Sequence changes in an antibody Fv modelled against a Caproicibacterium flavodoxin-like domain-containing protein

The target was a flavodoxin-like domain-containing protein from Caproicibacterium, possibly a single domain of it: MNIKILYMSKKNTKKVAEAMAQTLGVPAQRIEDADLLQKTKLLFLGFGIYGGNPPQKLNDFLAKLKPENIQNIVLFTTSARGKDQTAPVREKLQAQGLNVAEKTFSGKGRFLFMNSKEPGRETLEAAQRFASETVKQEQKRP

The starting Fv, with each chain numbered sequentially: VH: EVQLVESGGGLVQPGGSLRLSCAASGFTITDYVMHWVRQAPGKGLEWVGALFLNGEIVYNSNLKSRFTISRDTSKNTVYLQMNSLRAEDTAVYYCARRTALGPNKYSEYWGQGTLVTVSS VL: DIQMTQSPSSLSASVGDRVTITCRASESVDYLLSWYQQKPGKAPKLLIYNADKLQSGVPSRFSGSGSGTDFTLTISSLQPEDFATYYCKQYFSSSNTFGQGTKVEIK

Computed backbone of the complex, before any changes:
């Protein structure tokens, strides 16, 4: 199965993406470094919370994604601050004809309220379990 | 039984090229992350690069311009192509297999290494 | 690349001593750090993964601790077979990095 892990963010989202990468055995890459022409069965796409609308850099990247190159997309976020924080991204991708998995990973609540440098180990291990289960479910799809 | 057997080492002149092989048996190389690691005589371990499950390759940034990792899945073999060799590339070269981590699984398996000597 | 610095470079200890080796990363590697033992003429052997998880078949006198940038390998009661060089490796980045090693000599 050809899996890619792509992220936009320097700290929290990168930490989650790198932890998922170790579990899935594929490298995590920044969205600006991605080769989007390679056929991908499952794309993990991560980004930080931006207070409503995605930044233009993320929107420009999303516009490059093509359904002929990507079979399914799984979204993940960090520092989740409310319901359905992936909704604008999901809606944009679906409007482009891409399949977006219903389940997402989000870092629930505040990460390290007194220490904001890192997502906690429990959160990173949960991301790894989510990634592993997501791949197992994708292997069952016809 | 899992085995990793490195081969292709030997004596080579500076500026020369050499291709190392890591023949795997007991598992399929596309199911694991495959690493190359080297060790100069009397020195520490140096990570050379890795070939990931999706076919992507990551290199030690200091070696990227001269070294290429590849695989032949029909032969279940990983290769390390080394070009423009220098005396500092003299080392034992190991290949290693790493399990892609499940939540509760991590393992590594190492070959015994092959010696590359770069000397006039 | 993330730099890994081990301390000390070498040490001498007696059988039964508690030995502590440290590894410091130039930036956070979270818990994605492993420890290896290498004896002369042999390939490295994995001891500890994910900072503090003991690999199957490794004696319980070995333990790991730490997170972020500072990590420790401890041998609670040094045995004659523990004479070796020890390495840490970060794998937080897909571009892995080893520490320079710590040689443990038994007197």

All structures and binding outcomes were computed, and none was checked by experiment.

The first variant carried glutamine in place of heavy-chain Arg98 and tyrosine in place of both light-chain Asp30 and Phe92; predicted binding was diminished. In CDR-H3, Arg98 had hydrogen-bonded to target Gln22, including its backbone, whereas the shorter glutamine scarcely reached it. Tyr30 exchanged a salt bridge with target Lys15 for a hydrogen bond and packing, and Tyr92 lay against target Lys15 and Glu18 as phenylalanine had. The decline could not be assigned to one change, and the starting design remained the running best.

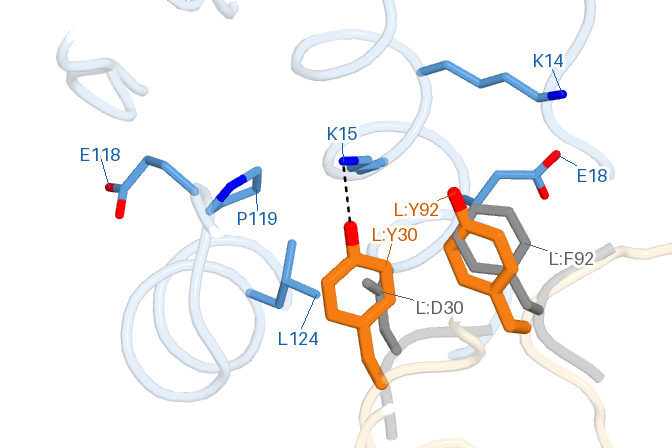
Tyrosine in place of light-chain Asp30 and Phe92 near target Lys15, Glu18 and Leu124, with old side chains gray, new ones orange and target residues blue. The close-ups each come from a single predicted structure, whose polar contacts are dashed; the text goes by what most predictions agree on, which may be fewer bonds.

On a first look, aspartate in place of light-chain Tyr91 seemed neutral for predicted binding. The CDR-L3 tyrosine had packed against target Gln22 and hydrogen-bonded to it through its own backbone, while aspartate only grazed it. Heavy-chain Arg98 also lost a hydrogen bond to that glutamine, but heavy-chain Tyr106 now packed against it, perhaps compensating. The change was not retained.

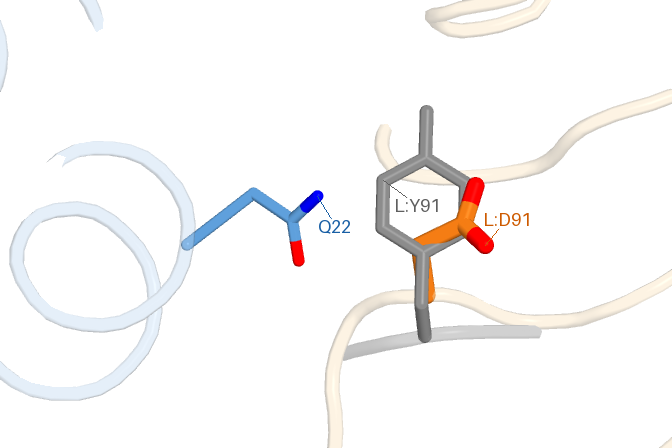
Aspartate in place of light-chain Tyr91, beside target Gln22.

With isoleucine in place of heavy-chain Phe52, leucine in place of light-chain Tyr91 and aspartate in place of light-chain Phe92, predicted binding was greatly reduced. No reliable pose emerged, so the new contacts were unknown. Phe52 had covered the target's Gly25–Pro27 loop, and Phe92 had rested on target Lys15 and Glu18. Removing so much aromatic surface, and possibly placing an acid near Glu18, may have been responsible. The variant was discarded.

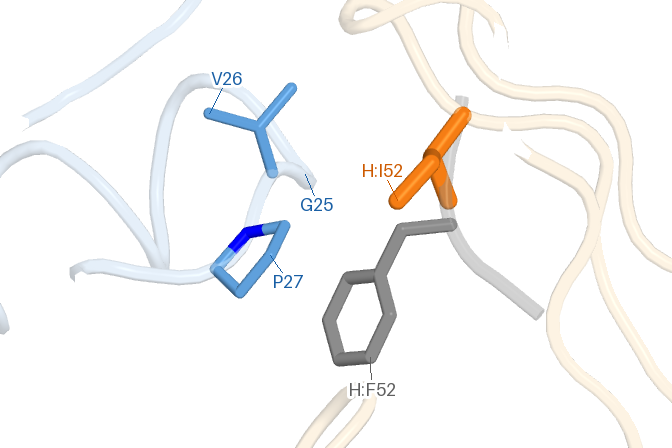
Isoleucine in place of heavy-chain Phe52, with target Gly25, Val26 and Pro27.

Alanine in place of heavy-chain Val33, isoleucine in place of heavy-chain Leu101 and arginine in place of light-chain Asn50 together worsened predicted binding sharply. This complex could not be modelled with confidence. Originally, Val33 had touched target Gly25, Leu101 had made backbone hydrogen bonds with target Gln22 and Thr23, and the Asn50 backbone had bonded to target Arg121. Branching near the Leu101 backbone or a positive charge near Arg121 could have been unfavorable, but neither was tested alone. None of these changes was kept.

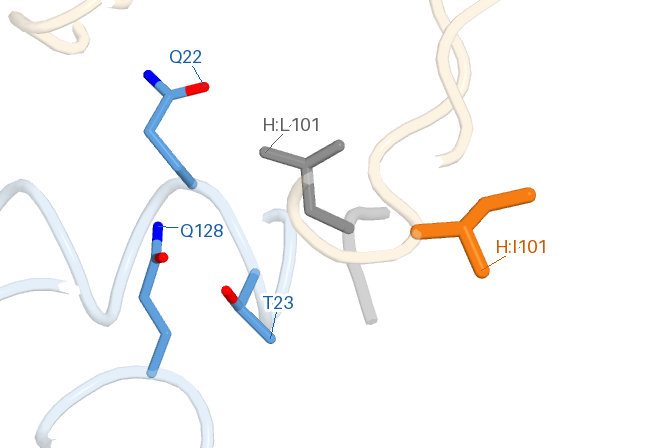
Isoleucine in place of heavy-chain Leu101, near target Gln22, Thr23 and Gln128.

The modelled interface after placing glutamate instead of light-chain Asp52 was plausibly less stable. This CDR-L2 position kept its salt bridge with target Arg121 and added packing against it, while heavy-chain Pro103 lost contact with target Arg129. The local contacts did not explain the decline, although the longer side chain may have shifted the Fv slightly. Aspartate was retained.

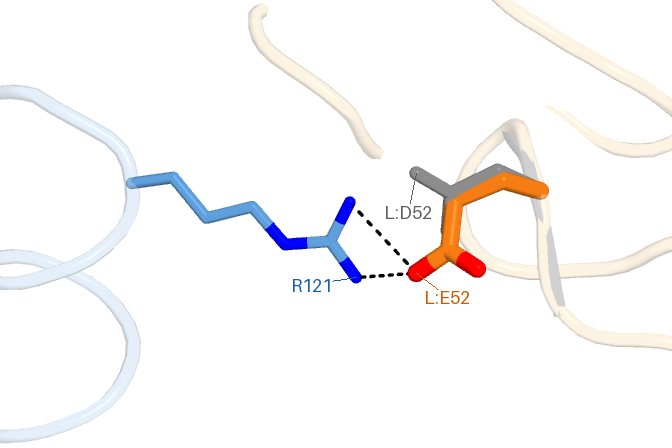
Glutamate in place of light-chain Asp52, beside target Arg121.

A variant with methionine in place of heavy-chain Phe52, lysine in place of heavy-chain Arg98 and phenylalanine in place of light-chain Ser94 was predicted to bind far less strongly than the running best. Met52 reached only Gly25 of the target loop, and Lys98 made no lasting contact. Phe94 spread across target Ala21, Gln22 and Gly25–Pro27, where serine had touched only Pro27. The pose shifted, bringing CDR-H3 to target Ser132 but breaking the heavy-chain Asn54 hydrogen bond to target Ile3 and the heavy-chain Glu56 salt bridge with target Lys4. The new contacts apparently did not repay these losses, and the variant was dropped.

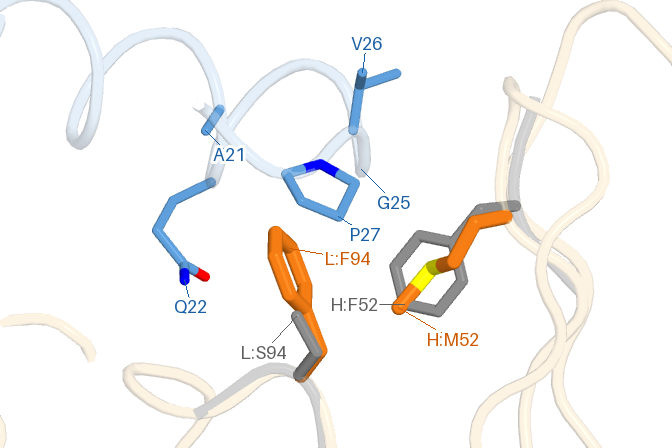
Phenylalanine in place of light-chain Ser94 and methionine in place of heavy-chain Phe52 near target Ala21, Gln22 and Gly25–Pro27, with the old binder laid onto the new pose.

The next variant carried leucine in place of light-chain Ser94; predicted binding was greatly diminished. Leucine packed against target Pro27 just as serine had, so the contacts gave no explanation. Together with the phenylalanine variant, this suggested that bulky hydrophobic groups suited this CDR-L3 position poorly. Serine stayed.

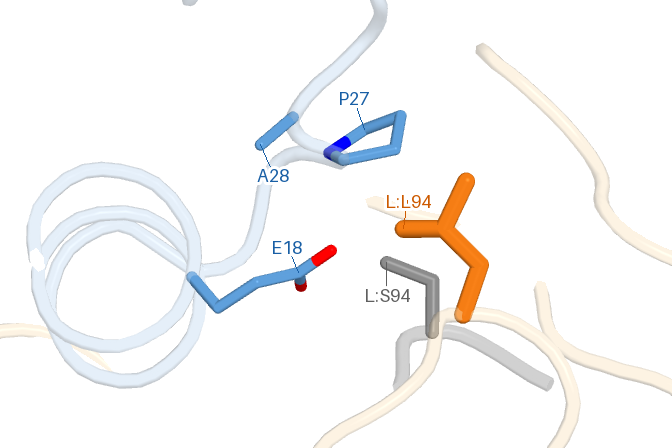
Leucine in place of light-chain Ser94, near target Glu18, Pro27 and Ala28.

Glycine in place of heavy-chain Arg98 seemed to hurt predicted binding severely. The arginine's hydrogen bonds to target Gln22 disappeared, as did the light-chain Tyr91 backbone bond to that residue and the packing of heavy-chain Pro103 on target Arg129. Removing the side chain entirely may have left a gap and loosened CDR-H3, and the change was rejected.

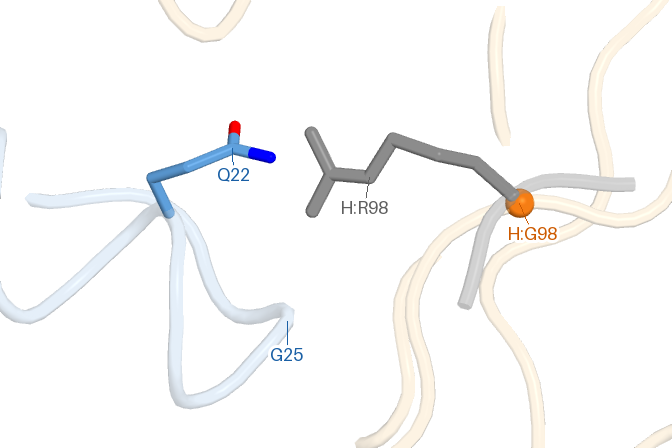
Glycine in place of heavy-chain Arg98, near target Gln22 and Gly25.

With leucine in place of light-chain Tyr31, modelled binding was much reduced. This CDR-L1 tyrosine had lain along a target helix, packing on Arg121 and Leu124 and hydrogen-bonding to Gln128. Leucine, shorter and without a hydroxyl, reached only Arg121. Light-chain Asp30 and Asn50 also lost their bonds to target Lys15 and Arg121, respectively, suggesting that the ring helped seat its neighbors. Tyrosine was kept.

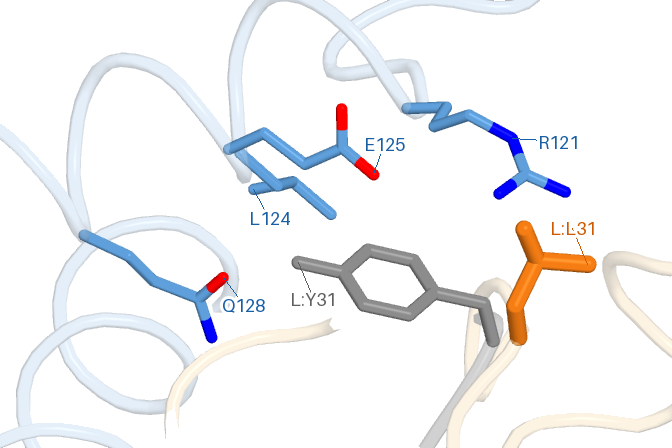
Leucine in place of light-chain Tyr31, with target Arg121, Leu124, Glu125 and Gln128.

Combining isoleucine in place of heavy-chain Val33, tyrosine in place of heavy-chain Arg98 and glutamate in place of light-chain Tyr31 worsened predicted binding. Ile33 only brushed target Gly25, and neither Tyr98 nor Glu31 held a persistent contact. The light-chain Asp30 and Asn50 bonds were again lost. New hydrogen bonds from light-chain Phe92 and Ser94 to target Gln22 and Glu18, respectively, may have softened the decline, but the starting design remained the running best.

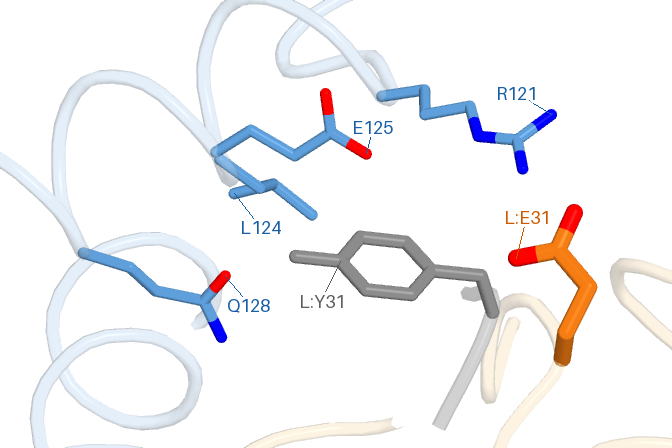
Glutamate in place of light-chain Tyr31, with target Arg121, Leu124, Glu125 and Gln128.

With glutamine in place of heavy-chain Arg98, aspartate in place of light-chain Tyr91 and tyrosine in place of light-chain Phe92, the modelled interface was plausibly more stable. Gln98 and Asp91 made little contact with target Gln22, and Tyr92 packed on target Glu18 but no longer on Lys15. The new contacts lay elsewhere: light-chain Asn50 hydrogen-bonded to target Gln22, and light-chain Tyr31 packed on target Gln128 and bonded to the Glu125 backbone. Asp91 alone had been neutral, and the other changes had fared worse alongside Tyr30, so the benefit probably depended on the combination, perhaps through closer seating of the light chain. This variant became the running best.

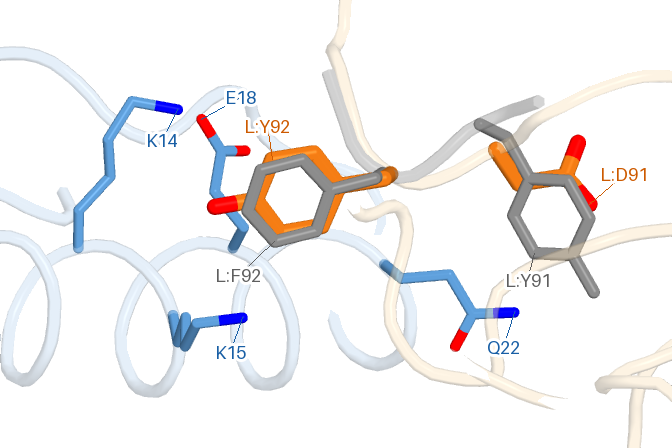
Tyrosine in place of light-chain Phe92 and aspartate in place of light-chain Tyr91, near target Lys15, Glu18 and Gln22.

A variant with isoleucine in place of heavy-chain Val58, serine in place of light-chain Asn50 and glutamate in place of light-chain Asp52 was predicted to bind far less strongly than the running best. Ile58 packed more fully on target Pro27, and Glu52 kept the salt bridge with target Arg121. Ser50 preserved the backbone bond to Arg121 but lost the bond to target Gln22, and light-chain Tyr31 stopped packing on target Gln128. Glu52 had already been unfavorable alone, and the shorter serine may have added to the cost. The changes were discarded.

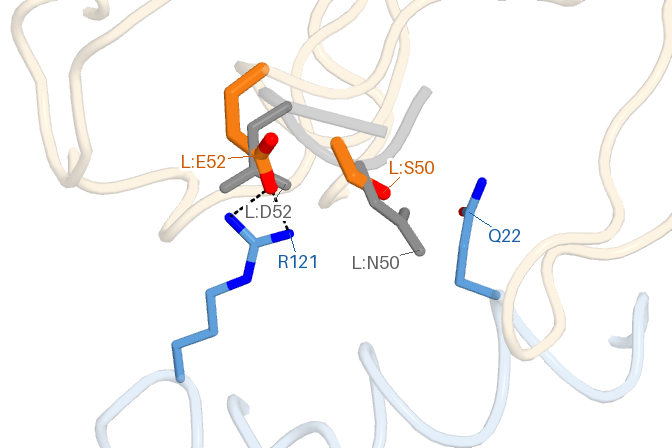
Serine in place of light-chain Asn50 and glutamate in place of light-chain Asp52, with target Gln22 and Arg121.

The following variant carried valine in place of light-chain Asp30; predicted binding was enhanced. Valine gave up the salt bridge with target Lys15 and packed against both Lys15 and Leu124, although light-chain Tyr31 lost its packing on target Gln128. A compact nonpolar group may have suited the leucine and the lysine's hydrocarbon stem better than a carboxylate, which is costly to strip of water. Val30 was carried forward.

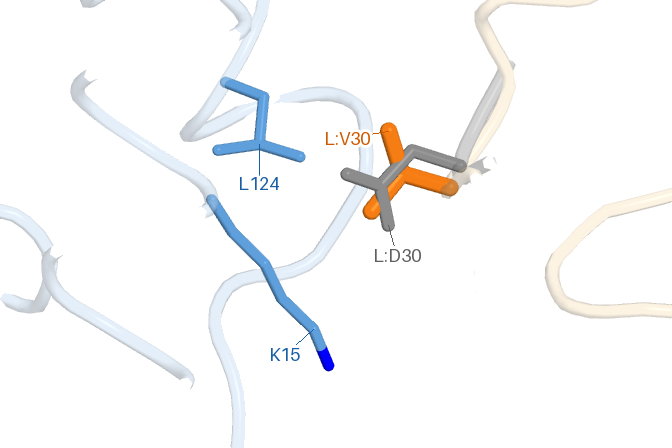
Valine in place of light-chain Asp30, with target Lys15 and Leu124.

In the heavy chain, isoleucine in place of Leu53, arginine in place of Gln98 and threonine in place of Gly102 together seemed to help predicted binding. Ile53 kept the backbone hydrogen bond with target Gly25 and moved its packing to target Val26. The restored Arg98 packed on target Gln22 and bonded to its backbone, while Thr102 only skimmed target Thr23 and Ser132. Heavy-chain Leu101 gained backbone bonds to those same residues and packing on target Leu24. CDR-H3 thus appeared better seated, although no single change could be credited. All were carried forward.

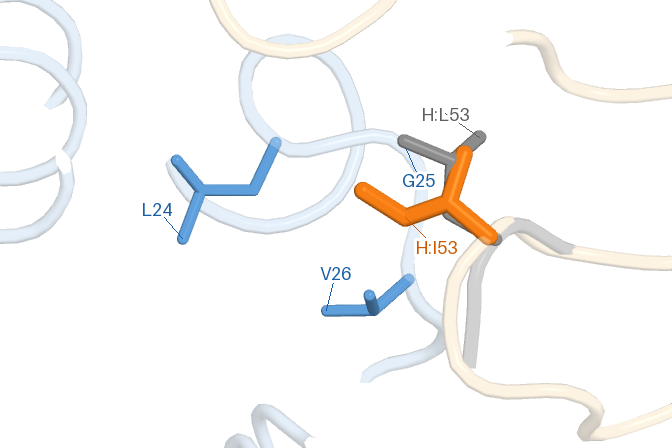
Isoleucine in place of heavy-chain Leu53, with target Leu24, Gly25 and Val26.

With arginine in place of heavy-chain Glu56, predicted binding was maintained. The CDR-H2 salt bridge with target Lys4 was lost, but arginine still packed on target Pro27 and also lay against Gln29. Tolerance of a charge reversal suggested that the salt bridge contributed little, or that packing replaced it. The running best kept glutamate.

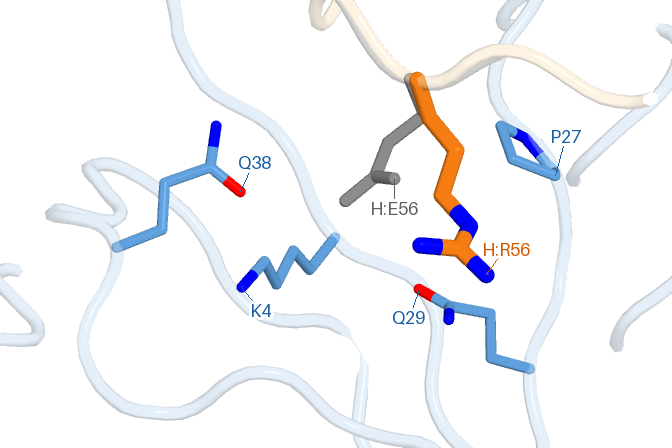
Arginine in place of heavy-chain Glu56, near target Lys4, Pro27, Gln29 and Gln38.

Tryptophan in place of heavy-chain Phe52, serine in place of light-chain Tyr31 and glutamate in place of light-chain Asn50 together worsened predicted binding greatly. Trp52 covered the same target loop as phenylalanine. Ser31, however, touched only target Arg121, giving up the tyrosine's contacts with Leu124, Glu125 and Gln128. Glu50 lost the bond to target Gln22 and brought its negative charge close to target Glu125, and heavy-chain Arg98 and Leu101 lost their bonds to target Gln22 and Ser132, respectively. The light-chain changes were the likelier causes, though neither was isolated, and the variant was rejected.

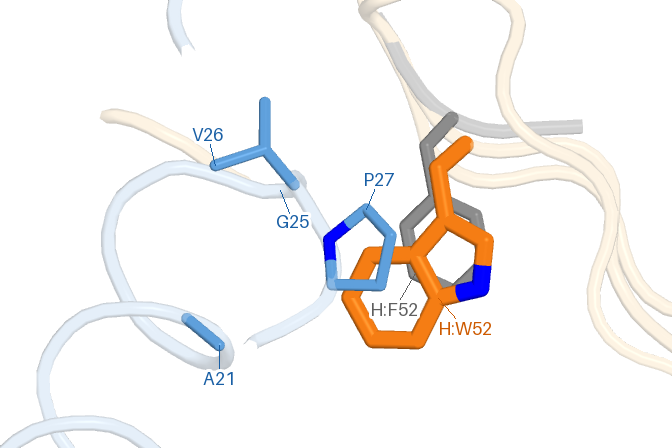
Tryptophan in place of heavy-chain Phe52, with target Ala21, Gly25, Val26 and Pro27.

The best design overall had a confidently modelled interface and was predicted to bind far better than the start. It differed by heavy-chain Ile53 and Thr102 and light-chain Val30, Asp91 and Tyr92, with heavy-chain position 98 back to arginine.

Its sequence was: VH: EVQLVESGGGLVQPGGSLRLSCAASGFTITDYVMHWVRQAPGKGLEWVGALFINGEIVYNSNLKSRFTISRDTSKNTVYLQMNSLRAEDTAVYYCARRTALTPNKYSEYWGQGTLVTVSS VL: DIQMTQSPSSLSASVGDRVTITCRASESVVYLLSWYQQKPGKAPKLLIYNADKLQSGVPSRFSGSGSGTDFTLTISSLQPEDFATYYCKQDYSSSNTFGQGTKVEIK

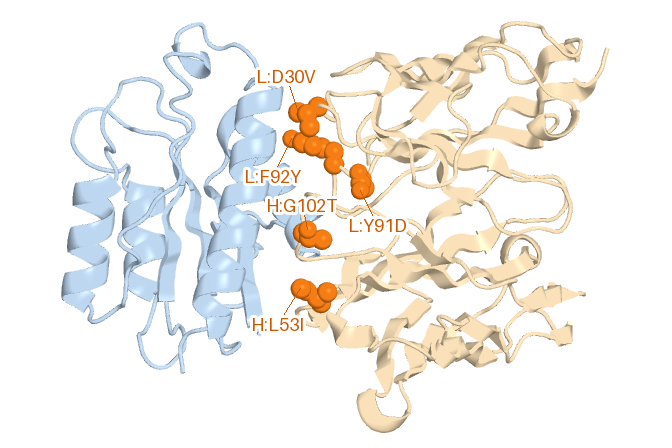
The final complex, with the target pale blue, the binder pale orange and side chains differing from the start as orange spheres.

Overall, the predictions favored a binder that surrounded target Gln22 with polar partners, namely heavy-chain Arg98 and light-chain Asn50 and Asp91, although glutamine served at heavy-chain 98 in one combination. Along the target helix from Arg121 to Gln128, they favored tyrosine at light-chain 31, supplying both a ring and a hydroxyl, and the shorter acid, aspartate, at light-chain 52. A compact hydrophobe at light-chain 30 and an aromatic ring at light-chain 92 suited the surface around target Lys15. The target's Thr23–Pro27 stretch was held by heavy-chain Phe52 and the backbones of heavy-chain Ile53 and Leu101, while heavy-chain 56 tolerated either charge.

The predictions disfavored glycine at heavy-chain 98, bulky hydrophobes at light-chain 94, glutamate at light-chain 52 and every tested replacement of light-chain Tyr31. Replacements of heavy-chain Val33, Phe52 and Leu101 and of light-chain Asn50 also fared poorly, but only in combinations, so the case for preserving those residues was less direct.